# Reading a minibinder interface on an X8 domain-containing protein

An arginine in a loop of the target meets both greasy and acidic side chains on one helix of the starting binder. The target is an X8 domain-containing protein from Pentapetalae, and its partner is a 72-residue minibinder. Every structure here is predicted, and every verdict on binding is computed from those structures rather than measured.

Target sequence: MPIRIMLLLLLMSIIPPKSAGEFEQWCIADEQTPDDELQAAMDWACGSGGADCGMIQANRACYFPNTMTNHASYAFNDYFQKLKHKGGSCNFRGAAIITELDPSYNNCRYEFIP

Starting binder: MDPYLRILEEILERSPELRRDFEEMVAAKGTREFNLKFSRFVRRLKAYMRRHGIPKPIFFEVVDRLDALLAQ

This is the structural model for those sequences.
């Protein structure tokens, strides 16, 4: 097997990361992800990940629609916006995707932090 | 080398499309396109591994390693 991928990745590690905060992007759940995977990723994001998941609780602005996809989308984005310049990524073991369309709706505002 | 990164390398050798997606993602690191290309690569890798009967826990381990390497 060639080791070229490892060499490419090692060379990348010497390039300093650049800020891309001005390009408006949000991290949301992939609707094709099964609910059990979304639940596990959201539990991590809201707990150890440090996302503020208060807005997806009952009677809060981001609760409805009451689906795993909707709740995970909010949690993923809160994590991503806070940590994208500190090594955080929009991956969640493949449960998330990037969108350039503002996913905010009604009173549920999806943060974008430059 | 990590055995899950070896699995990724074998997949990239067998799929010219994923190899192109990977190379574009790596080239885009530090630019505004990176997050989109990373998300696209992971989604297409998941689909490839599913089509080829590679168990989902293997996919999870591979993307965990990829995520850690790209964060450096």
């Amino acid at each position: 097997m060639p080791i070229r991928i490892m060499l490419l990745l090692l060379l990348m590690s010497i390039i300093p990361p650049k800020s891309a905060g001005e390009f408006e992007q949000w991290c949301i759940a992939d609707e094709q992800t099964p609910d059990d995977e979304l639940q596990a990723a959201m539990d991590w994001a809201c707990g150890s990940g440090g996302a503020d998941c208060g807005m997806i609780q009952a009677n809060r602005a981001c609760y409805f629609p009451n689906t795993m996809t909707n709740h995970a989308s909010y949690a993923f984005n809160d994590y991503f916006q806070k940590l994208k310049h500190k090594g955080g990524s929009c991956n969640f073991r493949g449960a998330a995707i990037i969108t350039e369309l503002d996913p905010s709706y009604n009173n549920c505002r999806y943060e974008f932090i430059p | 080398m990590d055995p899950y990164l070896r699995i990724l390398e074998e997949i990239l050798e067998r799929s010219p499309e994923l190899r192109r997606d990977f190379e574009e993602m790596v080239a885009a690191k530090g630019t505004r396109e990176f997050n989109l290309k990373f998300s696209r690569f992971v989604r297409r890798l998941k689909a490839y591994m599913r089509r080829h009967g590679i168990p989902k826990p293997i996919f999870f381990e591979v993307v965990d390693r990829l995520d850690a390497l790209l964060a450096q």

That arginine, target R93, faces binder helix 4. Helix 3 lies against target F80, N91 and I98, while helices 1 and 2 meet the target's hydrophobic N-terminal helix. Each round mutates the running best, initially the starting binder, and only improvements are carried forward.

## Helix 3 and the target's N91 loop

Round 1. On helix 3, L36 rests on target I98 and F38 on target N91. Does L36H+F38D raise, lower or preserve binding?

Prediction: It preserves binding, and the starting design stays. H36 only grazes I98, while D38 hydrogen-bonds to N91. Binder V42 and R43 gain contacts, but helix 4 loses some packing on target E37 and G94. The gains and losses may cancel.

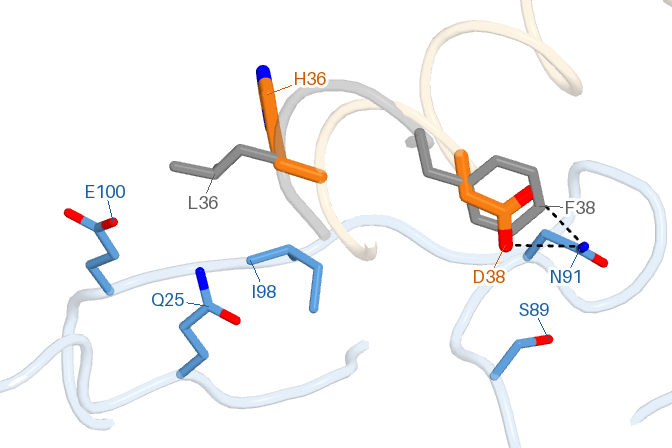
L36H+F38D near target N91 and I98, with old side chains gray, new ones orange and target residues blue. In every panel, a dashed line is a polar contact in that particular model; a bond that most other predictions lack is treated as absent in the text.

Round 2. V42, also on helix 3, just brushes target N91 and G94. If only improved binders are worth making, does V42L qualify?

Prediction: It does not; modelled binding falls sharply. No reliable pose emerges, so there are no new contacts to examine. The longer leucine may need more room than the target loop allows.

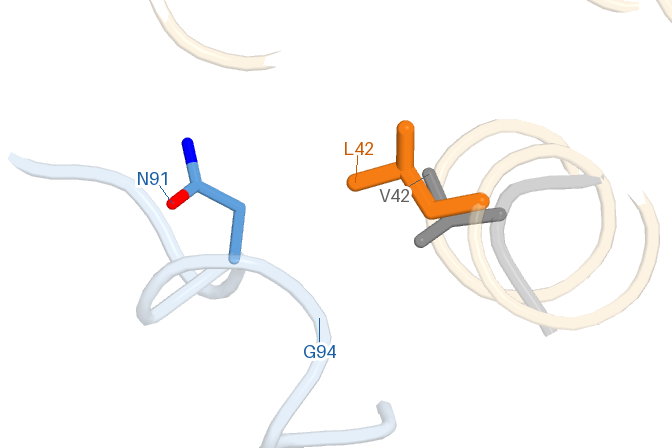
V42L beside target N91 and G94.

Round 3. N35 on helix 3 hydrogen-bonds to target Q25 and lies against target F80 and I98. What is the net effect of N35H?

Prediction: A net gain in computed binding, so N35H enters the running best. Histidine keeps the F80 and I98 contacts but gives up the bond to Q25. Its flat ring may suit this nonpolar patch better than a small amide, though no added contact explains the gain.

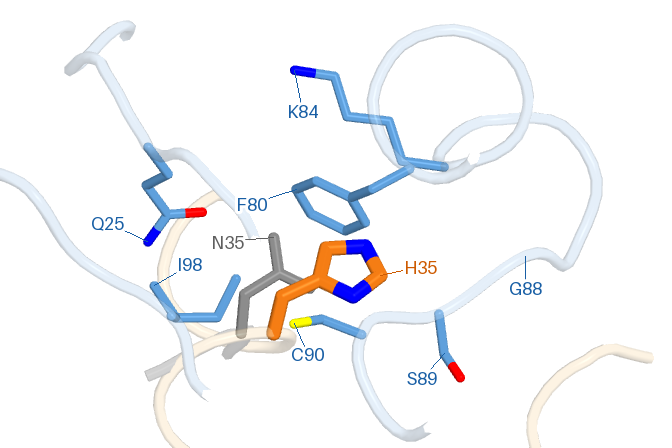
N35H among target Q25, F80, K84 and I98.

Round 4. Binder F38 now leans on target S89 and N91. Does F38D alone reduce affinity?

Prediction: No, expected affinity increases, and F38D is kept. D38 hydrogen-bonds to N91, and binder V42 settles against target N91 and R93, although helix 4 loses contacts with target S89 and G87. A small hydrogen-bond acceptor probably suits this polar loop. L36H may have masked the benefit in round 1, but that design also lacks H35.

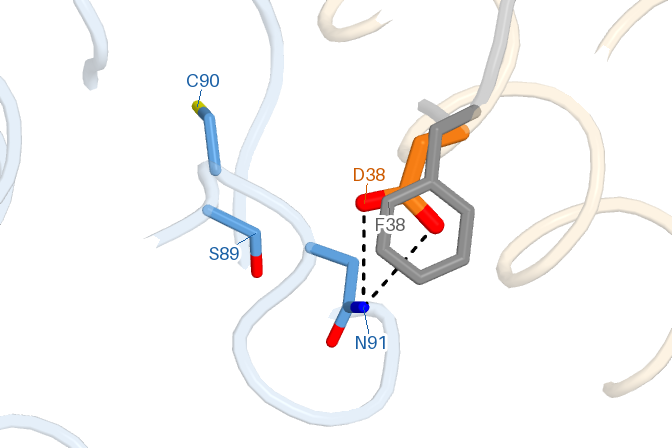
F38D beside target S89, C90 and N91.

Round 5. Binder D38 both touches and hydrogen-bonds to target N91. Does D38R tend to improve or spoil binding?

Prediction: It spoils modelled binding badly, leaving no dependable pose, and D38 stays. Arginine cannot accept a hydrogen bond as aspartate does, and it brings positive charge near target R93. Since phenylalanine is tolerated here, bulk alone is a less likely cause.

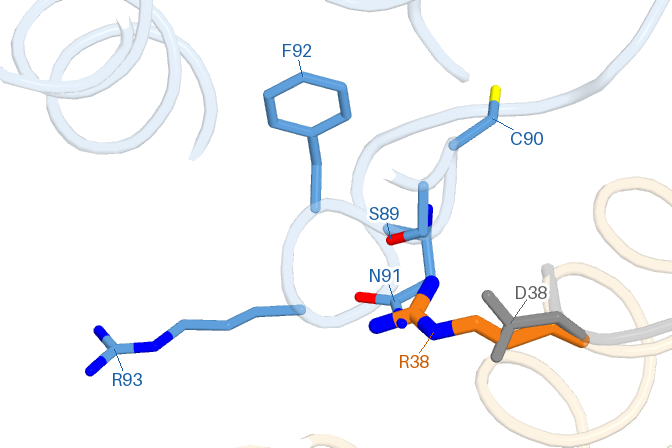
D38R laid onto the earlier design's pose, near target S89, N91 and R93.

## Helix 4 and its neighbours

Round 6. V42 on helix 3 sits against target N91 and R93, and K56 on helix 4 forms a salt bridge with target E37. Consider V42T+K56H. Does it raise, lower or preserve binding?

Prediction: It lowers computed binding greatly and is dropped. The complex has no trustworthy pose. Threonine puts a hydroxyl into a packed spot, and mostly neutral histidine is a poor salt-bridge partner, so either could be responsible.

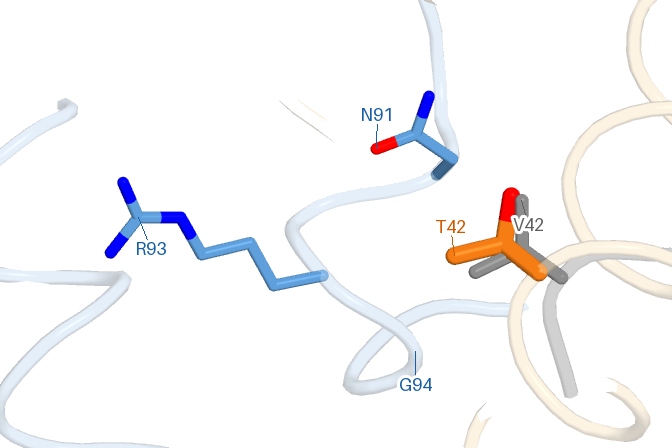
V42T beside target N91, R93 and G94.

Round 7. On helix 4, P57 has no lasting contact with the target, while D67 hydrogen-bonds to target N91. On a budget reserved for improvements, does P57S+D67Y qualify?

Prediction: No; expected binding drops steeply, and the binder cannot be placed with confidence. A bulky tyrosine may disrupt the bond to N91, but replacing proline could also alter the helix. The pair cannot separate these effects.

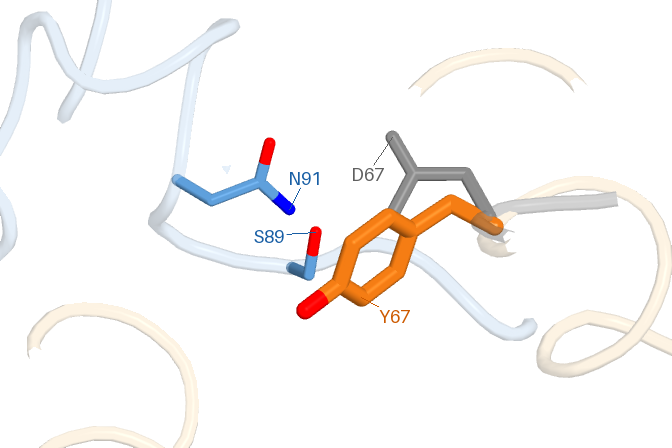
D67Y beside target S89 and N91.

Round 8. E9 on helix 1 touches target I5 and hydrogen-bonds to its backbone. F60 on helix 4 lies against target E37 and R93. What is the net effect of E9R+F60Q?

Prediction: A large net loss in modelled binding, so neither is kept. The binder shifts, R9 finds no steady partner, and Q60 retains only R93. Binder R43 gains a salt bridge to target D30, but packing on target I3 and I5 is lost. The charge reversal, the missing ring or both may be to blame.

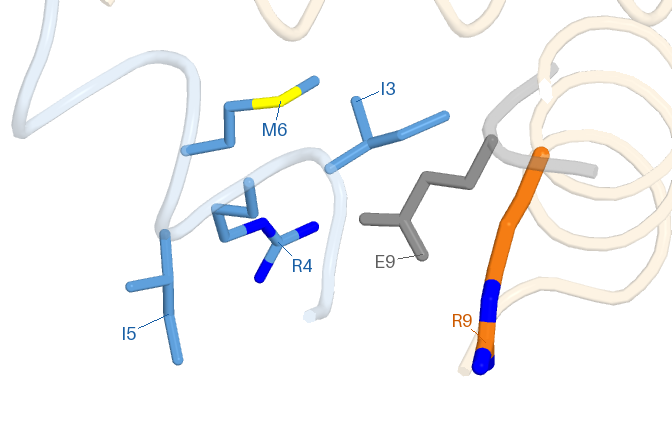
E9R near target I3, R4, I5 and M6.

## The F80 patch and the target's N-terminal helix

Round 9. Binder H35 rests against target F80 and I98. Does H35I reduce affinity?

Prediction: Yes, computed affinity decreases greatly, with no credible pose, and H35 stays. Asparagine and histidine both fit here, so the site seems to want a flat, polar group. Branched isoleucine offers neither feature, despite matching the greasy neighbours.

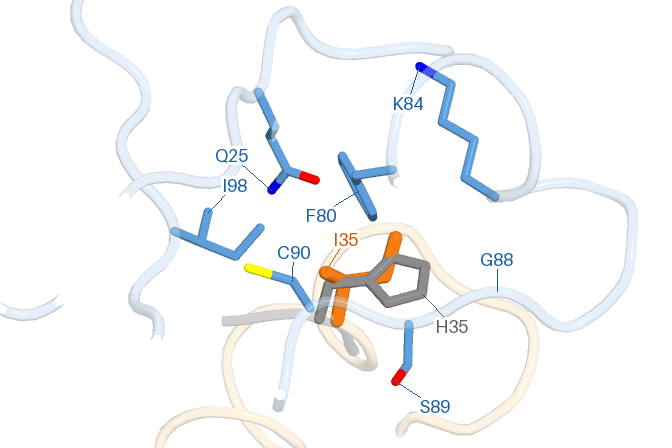
H35I among target Q25, F80, K84 and I98.

Round 10. Binder E9 still touches target I5 and bonds to its backbone. Does E9V tend to improve or spoil binding?

Prediction: It tends to spoil modelled binding and is set aside. Valine touches target P2 and I5 but cannot form the hydrogen bond. Binder E23 picks up target L8, while binder L8, E13 and R19 lose their hold on target I5 or I3. Glutamate may help position this end of the target.

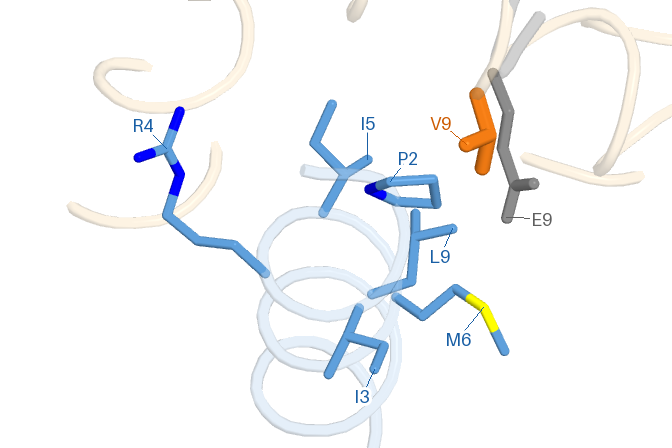
E9V near target P2, I3 and I5.

Round 11. E23 on helix 2 scarcely reaches target I3. Does E23V raise, lower or preserve binding?

Prediction: It preserves expected binding, and the running best is unchanged. V23 makes no consistent target contact. The same swap as in round 10 probably costs little here because this glutamate contributes little.

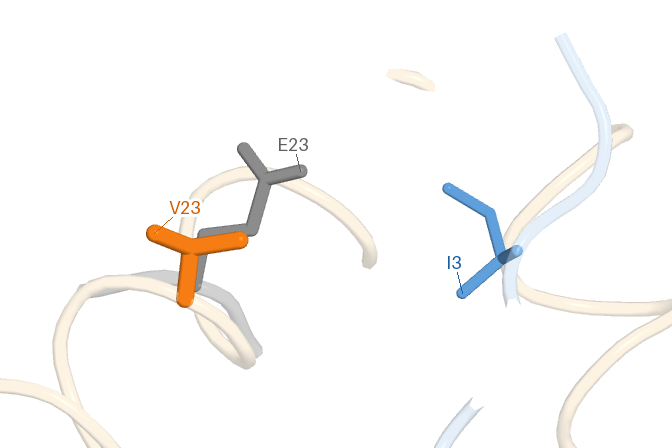
E23V near target I3.

## The binder's loop and the surrounding helices

Round 12. R32, in the loop before helix 3, lies on target G21 and F23. S39 on helix 3 lightly touches target C90, N91 and the strand from A96 to I98. If only gains earn a place, does R32Y+S39L qualify?

Prediction: It does not; computed binding goes far down. Yet Y32 adds hydrogen bonds with target Q25 and E100, and L39 presses against target C90, N91, I97 and I98. Binder T31, V42 and R43 lose packing on target K18, R93 and G94, respectively. The new contacts do not explain the loss, though either mutation might push its neighbours out of place.

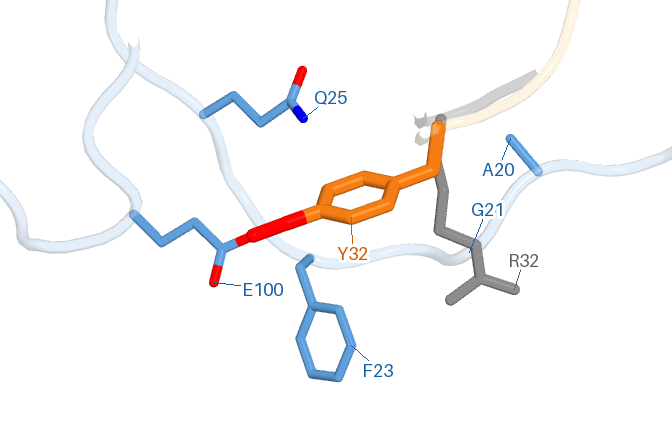
R32Y near target G21, F23, Q25 and E100.

Round 13. Binder R32 still lies on target G21 and F23, and L70 on helix 4 grazes target L9. What is the net effect of R32E+L70N?

Prediction: A net gain in modelled binding, and both mutations carry forward. E32 keeps the old contacts, reaches target K18 and hydrogen-bonds to the F23 backbone, while N70 only skims target M12. Helix 2 gains packing on target L9 and M12 as helix 1 loses some contacts, including E9's hydrogen bond. An acid near K18 is plausibly favorable, but neither mutation is tested alone.

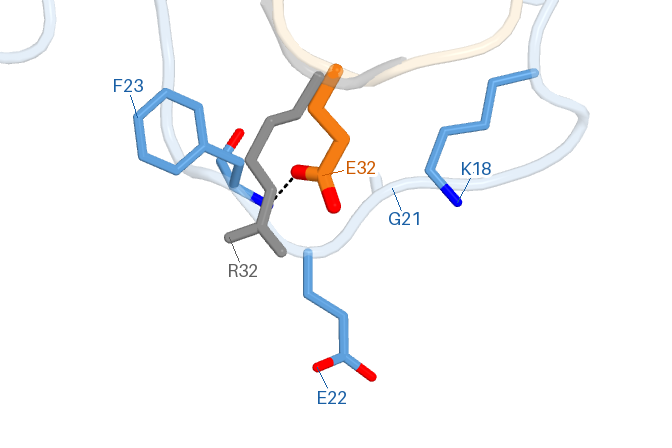
R32E beside target K18, G21, E22 and F23.

Round 14. Binder E9 rests on target I5. K29, in the binder's loop, touches target I15 and hydrogen-bonds to the backbone of target M12 and I15. Does E9F+K29E reduce affinity?

Prediction: Yes, expected affinity decreases sharply, no convincing pose remains, and the pair is dropped. Glutamate cannot donate hydrogen bonds to backbone carbonyls as lysine does, which may explain the loss, although the large ring at position 9 could contribute.

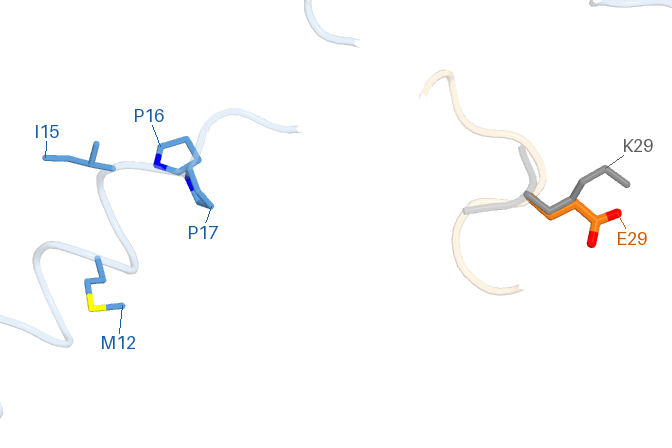
K29E near target M12, I15, P16 and P17.

Round 15. L12 on helix 1 nestles against target I5. Consider L12A. Does it raise, lower or preserve binding?

Prediction: It lowers computed binding, so L12 stays. Alanine loses steady contact and the pose moves, taking binder E9 off target I5 and binder F22 off target L8 and L9. Leucine's reach probably helps keep these helices aligned.

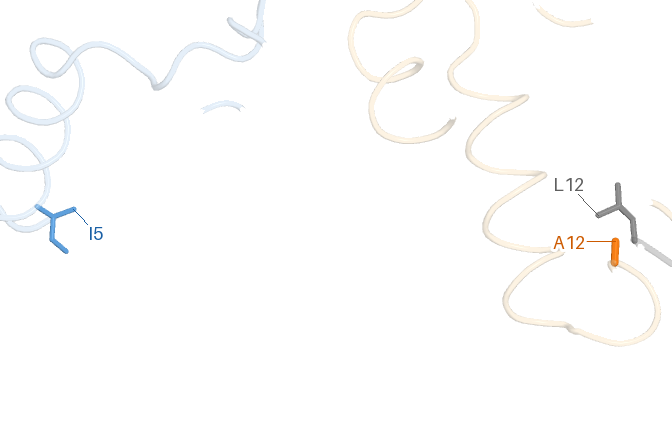
L12A beside target I5.

Round 16. F59 on helix 4 lies against target R93. With funds only for stronger binders, does F59Y qualify?

Prediction: No; modelled binding falls a long way. The binder repositions, and Y59 leaves R93 to brush target E37. Salt bridges form with target R4 and D36, but packing on target I5 and L9 is lost. The added hydroxyl may find neither room nor a partner at the original site.

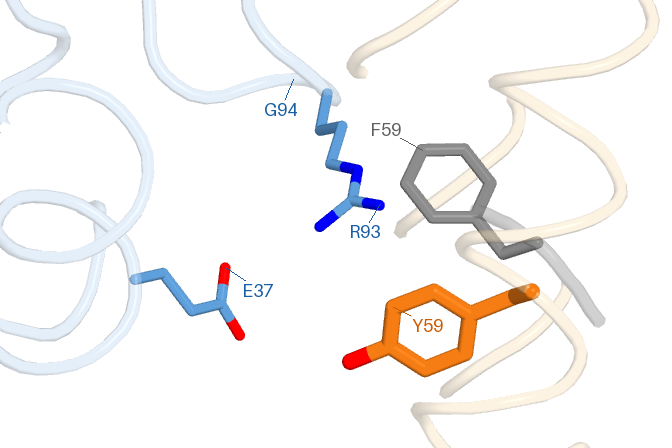
F59Y near target E37, R93 and G94.

Round 17. Binder K29 still bonds to the backbone of target M12 and I15. What is the net effect of K29V?

Prediction: A large net loss in expected binding, with no reliable pose, so K29 stays. This single mutation shows that the position matters in its own right. Valine, like glutamate in round 14, lacks the long, amine-tipped side chain that seems to hold the end of the target helix.

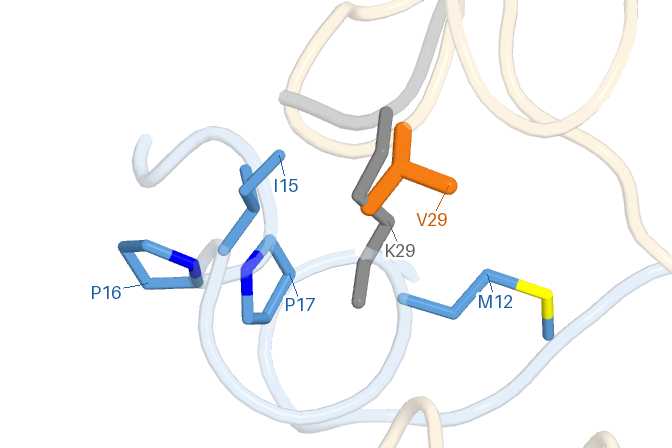
K29V laid onto the earlier design's pose, near target M12 and I15.

## Helix 3 and the target strand

Round 18. S39 on helix 3 now hydrogen-bonds to the backbone of target A96. Does S39N tend to improve or spoil binding?

Prediction: It tends to improve computed binding and is kept. N39 bonds to the backbone of target C90, A96 and I98 and fits against I97 and I98, while binder K46 gains a bond to the backbone of target G94. An amide both donates and accepts hydrogen bonds, so it probably satisfies backbone groups that serine cannot span and the leucine of round 12 can only cover.

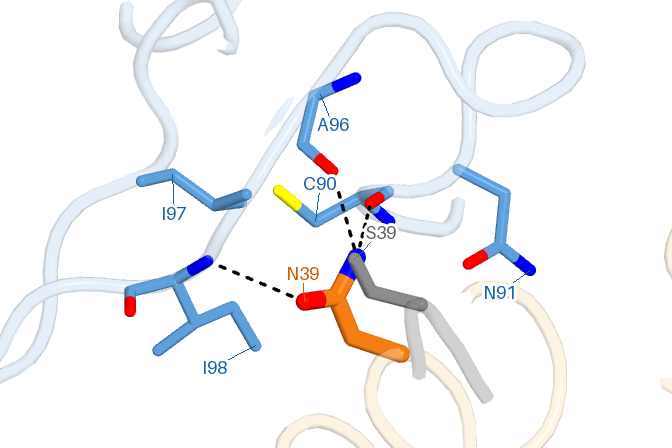
S39N among target C90, N91, A96, I97 and I98.

## The whole interface

The overall best design carries R32E+N35H+F38D+S39N+L70N. Its modelled interface is confident, and it is predicted to bind far better than the start.

Final binder: MDPYLRILEEILERSPELRRDFEEMVAAKGTEEFHLKDNRFVRRLKAYMRRHGIPKPIFFEVVDRLDALNAQ

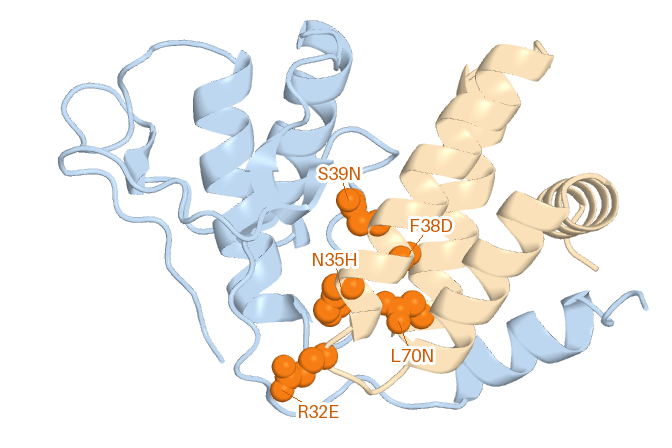
The final complex, with the target pale blue, the binder pale orange and side chains that differ from the start as orange spheres.

The predictions favor compact polar side chains on binder helix 3: histidine at 35 against target F80 and K84, aspartate at 38 for target N91, and asparagine at 39 for the target backbone, with valine retained at 42. In the binder's loop they favor lysine at 29 and, on evidence shared with L70N, glutamate at 32, both bonding to the target backbone.

Around these, the models favor nonpolar packing, with binder L12 on target I5 and binder F59 on target R93. Binder E9 fares better than valine beside I5. Binder F60, V63 and D64 complete the setting for R93, and K56 pairs with target E37, though their separate contributions are untested.

The changes predicted to be worth avoiding are arginine at 38, isoleucine at 35, extra bulk at 42, a hydroxyl on the ring at 59, and shorter side chains at 12 or 29. New contacts alone do not ensure a predicted gain, especially when they come with a shift of the whole binder.